Designing a small binder for a CENP-V/GFA domain protein

This site on a CENP-V/GFA domain-containing protein from Gammaproteobacteria posed a mixed chemical problem. A binder had to cover aromatic and aliphatic side chains while also satisfying a strand edge, loop backbone and serine hydroxyls, which are costly to bury without hydrogen-bond partners. All structures and binding effects described here, however plausible, were computed and not measured.

Target sequence: MKGYCLCGDVSFLLTGDLPAIYQCHCSLCRRVSGSSSNSAIIVPFEQFKWLSGAINNDSGQQGIRSFSTKTGFKSDFCLHCGSPVPNLSADSRHYWVPAGLLEGPMKTQVKAHVYTNSRAEWDTAFIKDDVEKFAEMPSEQEWLALNNTNKG

Starting binder: QVVVLDLDPDGTFTDEEKALMHDEFPGELAAILARVAKLRPGDEKLMREIREATREMRAEQRAFLEEYRRQ

Predicted starting complex, target first:
Amino acid sequence: MKGYCLCGDVSFLLTGDLPAIYQCHCSLCRRVSGSSSNSAIIVPFEQFKWLSGAINNDSGQQGIRSFSTKTGFKSDFCLHCGSPVPNLSADSRHYWVPAGLLEGPMKTQVKAHVYTNSRAEWDTAFIKDDVEKFAEMPSEQEWLALNNTNKG
Amino acid sequence: QVVVLDLDPDGTFTDEEKALMHDEFPGELAAILARVAKLRPGDEKLMREIREATREMRAEQRAFLEEYRRQ
């Protein structure tokens, strides 16, 4: 599966079996993407290869620029067009990949959401009934209710 | 099937702290998402595995943020 930024200067290849796309709804992810969520895939280092733009030609200038907040939230983007682009995670073992850059035969799909309580108030298209909440451990109240029914 | 991963059930993380999690715990999140990619309706065993992995990741995130806040 190939991917590229808006102008095409930054491009990459994903190989092998890919995990699900997830959407993060926290406010920094909304701001960096300019959207309702930041849709991404995290791939093992061995499944990712730059095709262009990570290191410019013989001039040595990279086509990717980084921005970091004081808290360490990092955004890499194409120097020419501004598209968010992949970056290597702090563990040096994974690439974080913006899903909107992916093109080609579908090998994965959105199957997870994180931090949905941080979603924008205008994001009313979020489908509540079709999004199965993963089963949690019972809450304390649910646990107490089970104990009460057992005394009958 | 689409899942919601509840990585901050108590609502104690700031949005900045939430954003750090995907860069600091990519392996844990990737492993959860690989399981989610295989999930079918009614697969209770795989759903339990996803819950357990999510719980473990939350514990690691809390420990990381406690250390981070002390600095």

The 71-residue binder had a short strand, paired with target K111 and H113, followed by three helices. It served as the first running best. Below, target residues are labelled as such, and all others belong to the binder.

1. The first design changed L to Q at position 5, K to F at 18 and Q to K at 61. L5 had packed on target A112 and V114, K18 had hydrogen-bonded to target S118, and Q61 to target Y115. The prediction was essentially unchanged, and the starting binder stayed. Q5 kept only its backbone pairing, K61 lost the hydrogen bond, and F18 traded its own for wider packing that reached target L28. Gains and losses may have cancelled.

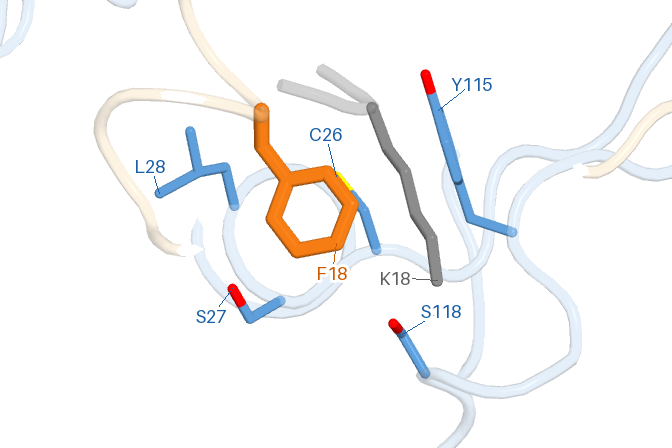
K to F at position 18 near target C26, L28, Y115 and S118, with the old side chain gray, the new one orange and target residues blue. The close-ups each come from a single predicted structure, whose polar contacts are dashed; a bond that most other predictions lack is treated as absent in the text.

2. Next came L to F at position 7, D to Q at 23 and Y to L at 68. L7 had rested on target V114 and Y115, D23 had bonded to the backbone of target A90, and Y68 had grazed target T71. This design came out ahead in the prediction and became the running best. F7 kept the same partners, while Q23 packed on target F73 and K74 and bonded to the latter's backbone. L68 made no lasting contact. A larger ring and a longer, neutral amide plausibly fitted better, though neither was tested alone.

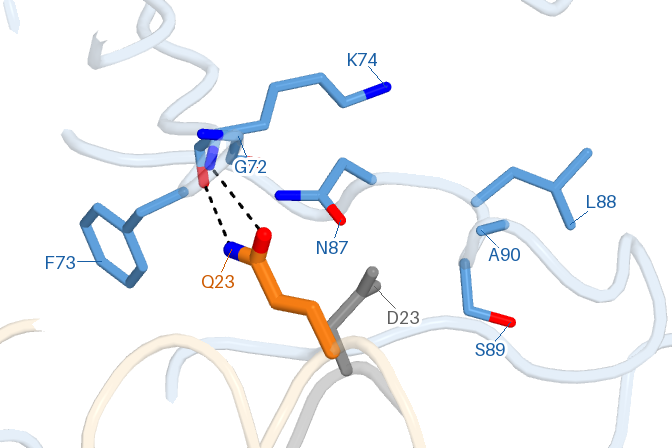
D to Q at position 23 beside target F73, K74 and A90.

3. E to M at position 28 accompanied Q to F at 61. E28 had been clear of the target, and Q61 now only brushed target Y115. The calculation favored the pair, and both were carried forward. Neither new side chain gained real contact, although M21 settled against target Y115, so any benefit was probably indirect.

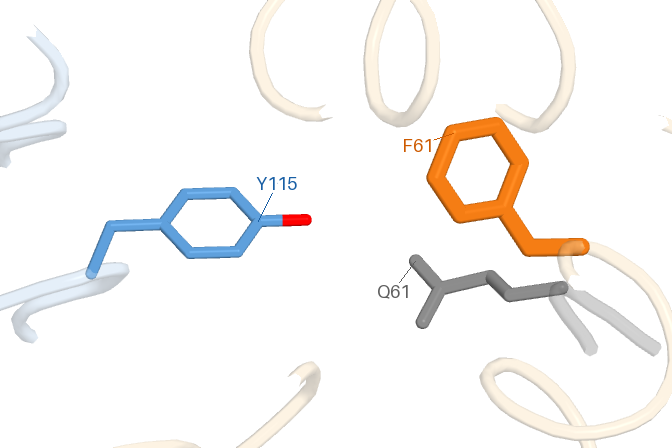
Q to F at position 61 near target Y115.

4. This design combined Q to S at position 1, G to E at 27, R to K at 40 and M to L at 57. Q1 had packed on target F134, G27 had skimmed target D91 and H94, and the others had no stable contact. It ranked higher and became the running best. S1 left target F134, and E27 packed on target H94 despite the like charge of target D91. D15 and Q23 gained hydrogen bonds to target backbone, which may have helped, but no single mutation could be credited.

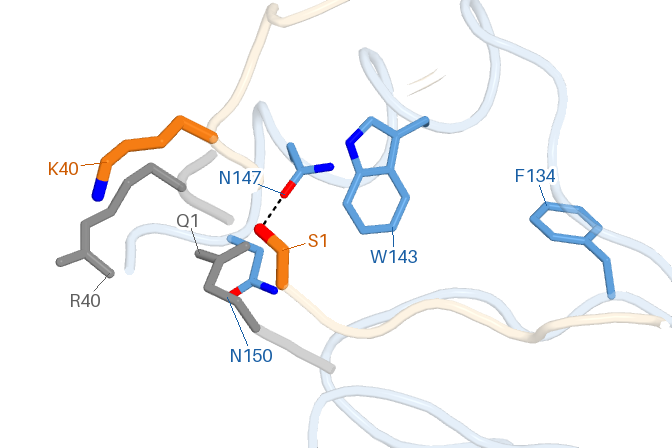
Q to S at position 1 and R to K at 40, with target F134, W143, N147 and N150.

5. F to I at position 13 was paired with P to F at 26. F13 had lightly touched target Y115, and P26 had sat on target S89, D91 and H94. The pair was predicted to be very damaging and was dropped. I13 lost contact, F26 reached target I42 and W96, and Q23 lost its bonds to target G72 and A90. The bulky ring may have displaced the turn between the first two helices.

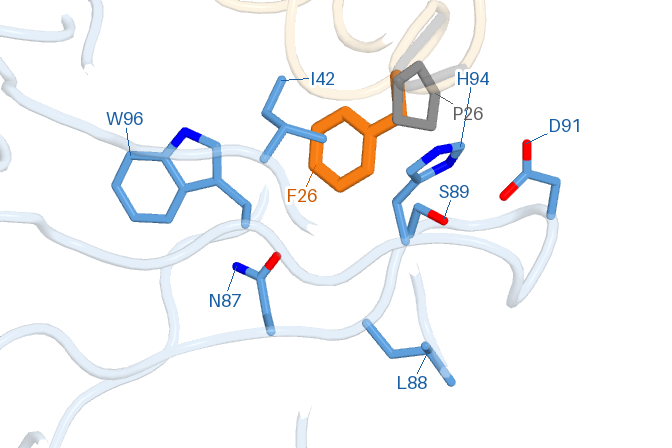
P to F at position 26 among target I42, S89, D91, H94 and W96.

6. The mutations here were D to Q at position 8, A to F at 19 and I to V at 50. D8 had touched target Y115, A19 had lain against target L28 and F73, and I50 had no regular partner. The design fell far behind in the prediction. Q8 kept its contact, F19 added target C29 and V50 met target M137, but D15 lost bonds to target S27 and S118. A ring replacing a methyl group perhaps pushed the first helix away.

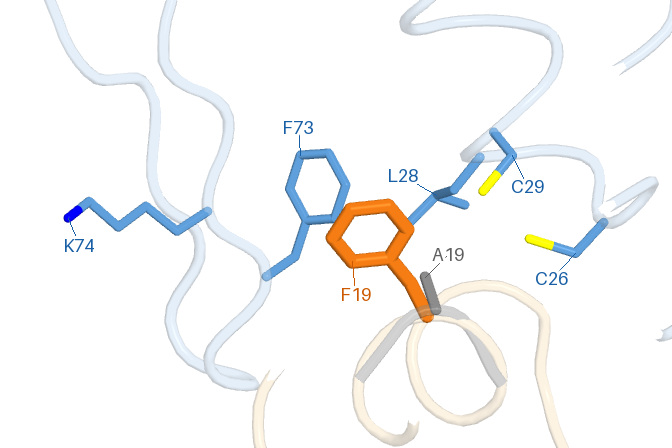
A to F at position 19 beside target L28, C29 and F73.

7. Three leucines changed: L to I at position 5, L to R at 20 and L to I at 29. They had covered, respectively, target A112 and V114, target T71 to F73, and target Y22 and I42. A much weaker binder was expected. I5 kept only backbone pairing, R20 bonded to the backbone of target T71 but left target F73, and I29 left target Y22. Lost aromatic packing was a likely cause, since design 1 had shed the packing at position 5 without a net penalty.

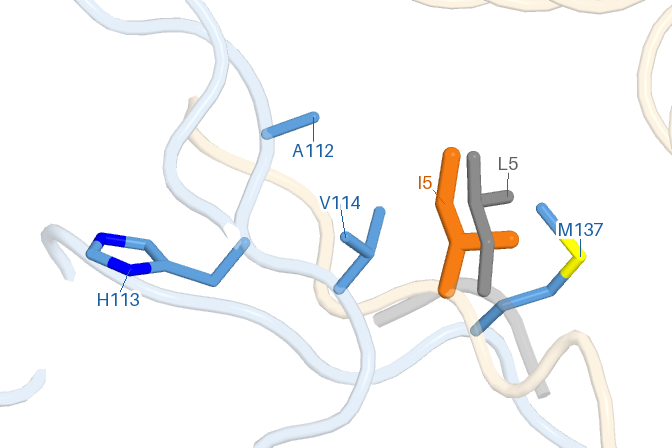
L to I at position 5 beside target A112, H113 and V114.

8. S to A at position 1 came with L to F at 29. S1 had grazed target K111, and L29 had packed on target Y22 and I42. This design ranked lower. A1 changed little, while F29 added target V114 and L5 slipped off target A112. With design 7, this suggested that leucine's shape mattered more than added bulk.

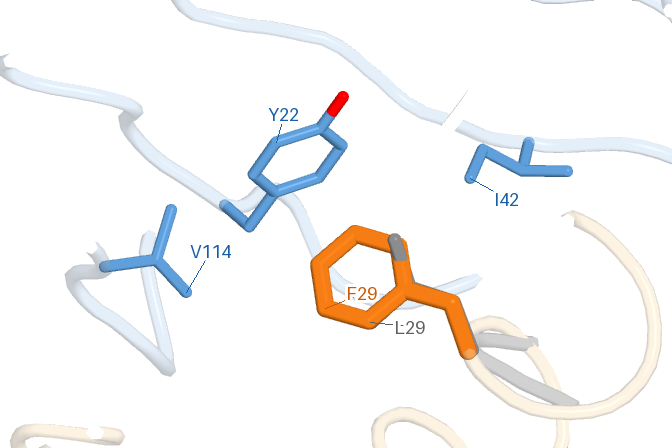
L to F at position 29 among target Y22, I42 and V114.

9. This design carried S to G at position 1, E to T at 16 and L to F at 33. S1 had hardly met the target, E16 had touched target L28, and L33 target Y22. The calculation strongly disfavored it. T16 added target T71, and F33 gained a backbone bond to target A20 and reached target A112, which L5 lost. The ring may have crowded the binder's own strand.

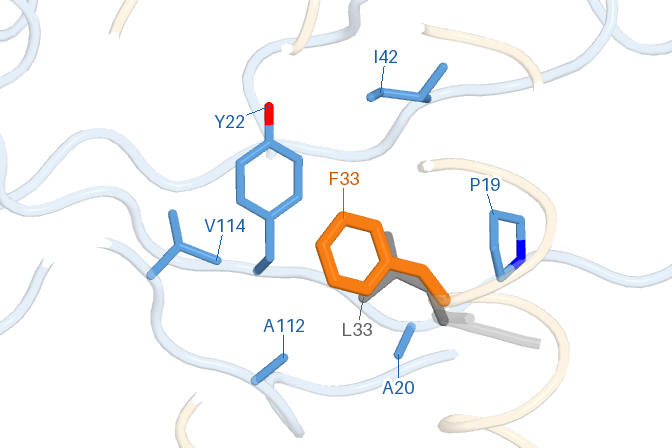
L to F at position 33 near target A20, Y22 and A112.

10. D to N at position 15 joined L to P at 20. D15 had hydrogen-bonded to target S27 and S118, and L20 had covered target T71 to F73. The result ranked far lower. N15 lost the bond to the serine side chain of target S27, while P20 kept its neighbors. A neutral amide accepts hydrogen bonds less strongly than a carboxylate, and proline strains a helix, so either could have been responsible.

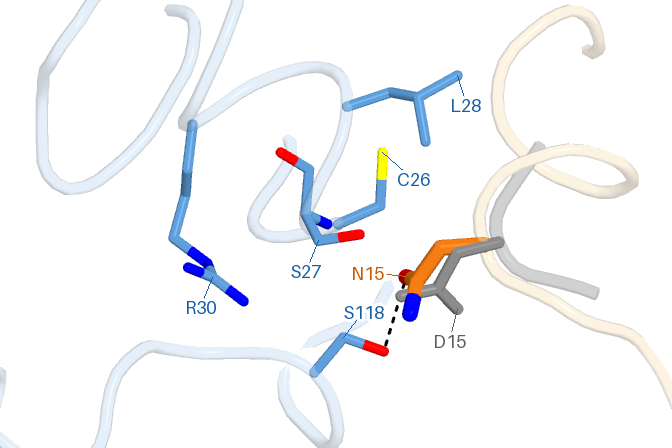
D to N at position 15 near target C26, S27 and S118.

11. Two loop residues changed, D to N at position 8 and P to T at 41. D8 had leaned on target Y115, whereas P41 had no steady partner. The predicted damage was large. N8 kept its contact and T41 gained target N147, so the contacts offered no explanation. Loss of charge or loop rigidity was possible.

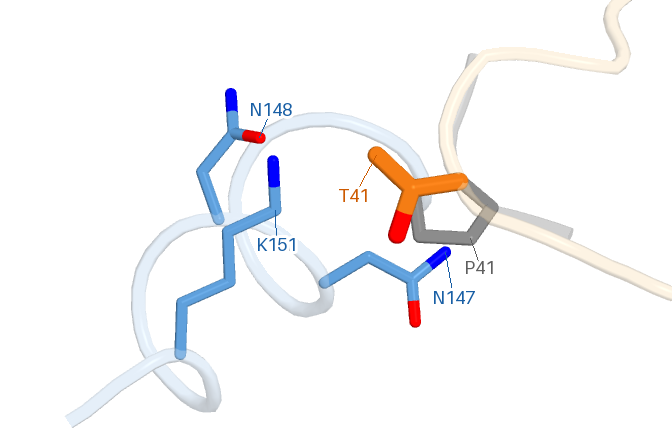
P to T at position 41 near target N147, N148 and K151.

12. F to W at position 7 was combined with Q to I at 23. F7 had packed on target V114 and Y115, and Q23 had bonded to the backbone of target G72, K74 and A90. This design was expected to bind much more weakly. W7 left target Y115, and I23 packed on target F73 but kept only the main-chain bond to target A90. Removing the amide probably left loop backbone unsatisfied.

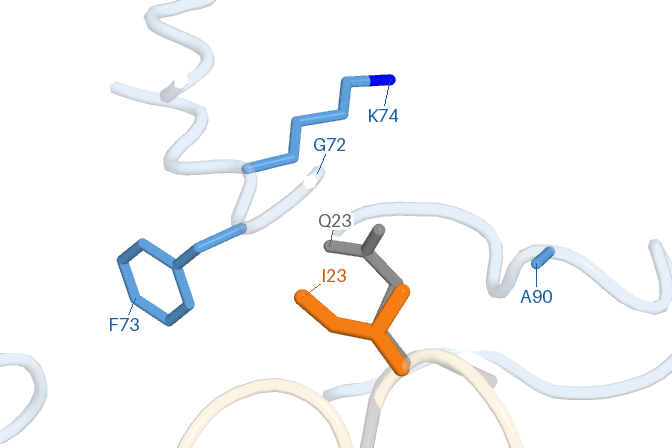
Q to I at position 23 beside target G72, F73, K74 and A90.

13. The mutations were L to Q at position 5, P to H at 26, L to M at 33 and L to V at 39. L5 had packed on target A112 and V114, P26 on target S89, D91 and H94, and L33 on target Y22; L39 had no lasting contact. The design came out far behind in the prediction. It could not be placed reliably on the target, so no contacts could be interpreted.

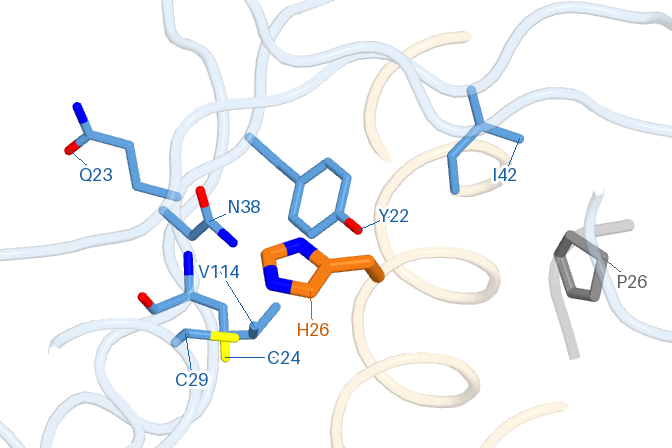
P to H at position 26, laid onto the running best's pose, with target Y22, C24, I42 and V114.

14. E to P at position 27 went with F to M at 61. E27 had lain on target H94 near target D91, and F61 had brushed target Y115. The pair was heavily disfavored by the calculation. M61 remained marginal. P27 kept target H94 and removed the like charge, but P26 lost target D91 and Q23 its bond to target G72. Consecutive prolines may have distorted the start of the second helix.

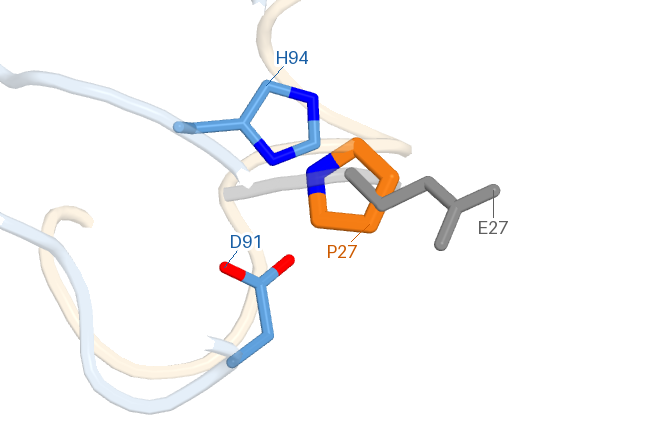
E to P at position 27 beside target D91 and H94.

15. D to A at position 6 was tried with E to W at 27. D6 had touched target E136, and E27 target H94, each close to another acid. The design ranked lower. A6 largely lost contact, W27 moved from target H94 to target D91, and Q23 again lost its bond to target G72. Any relief of repulsion apparently failed to offset the altered fit.

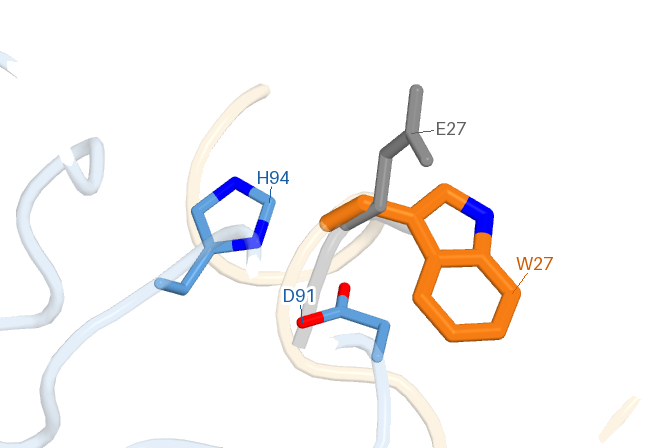
E to W at position 27 beside target D91 and H94.

16. V to A at position 2 came with R to L at 35. V2 had packed on target K111, and R35 had no stable contact. The pair was predicted to be advantageous and was kept. A2 still touched target K111, L35 stayed off the interface, and H22 lost contact with target Y22 and C24. These changes did not account for the gain.

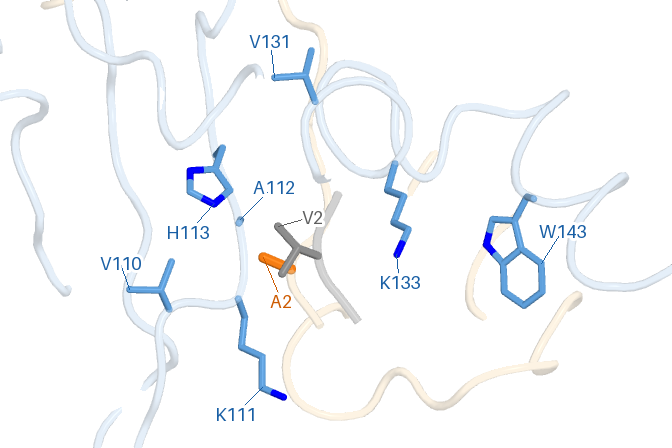
V to A at position 2 near target V110, K111 and A112.

Design 16 was the best overall, ranking far above the start in the prediction, with a confidently modelled interface. It combined the mutations of designs 2, 3, 4 and 16.

Final binder: SAVVLDFDPDGTFTDEEKALMHQEFPEMLAAILALVAKLKPGDEKLMREIREATRELRAEFRAFLEELRRQ

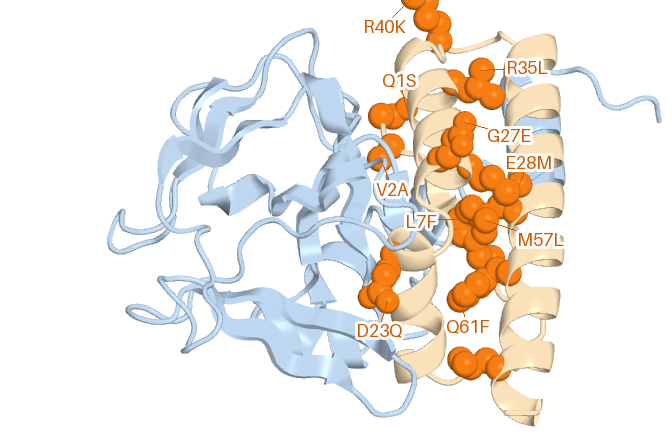
The final complex, with the target pale blue, the binder pale orange and side chains that differ from the start as orange spheres.

Because mutations came in groups, the preferences at individual positions remained inferences. The predictions favored a strand pairing V3 and L5 with target K111 and H113, followed by F7 on target V114 and Y115. They favored a carboxylate at position 15 for target S27 and S118, and a long neutral amide at 23 for the backbone of target G72 and K74. The hydrophobic contacts suited modest side chains: alanine at 19 against target L28 and F73, leucine at 20 on target F73, and leucines at 29 and 33 on target Y22. Proline at 26 and glutamate at 27 suited the patch around target H94. The calculations argued against aromatic rings at 19, 26, 27, 29 and 33, new prolines in the helices, and extra packing gained at the cost of the hydrogen bonds at 15 and 23.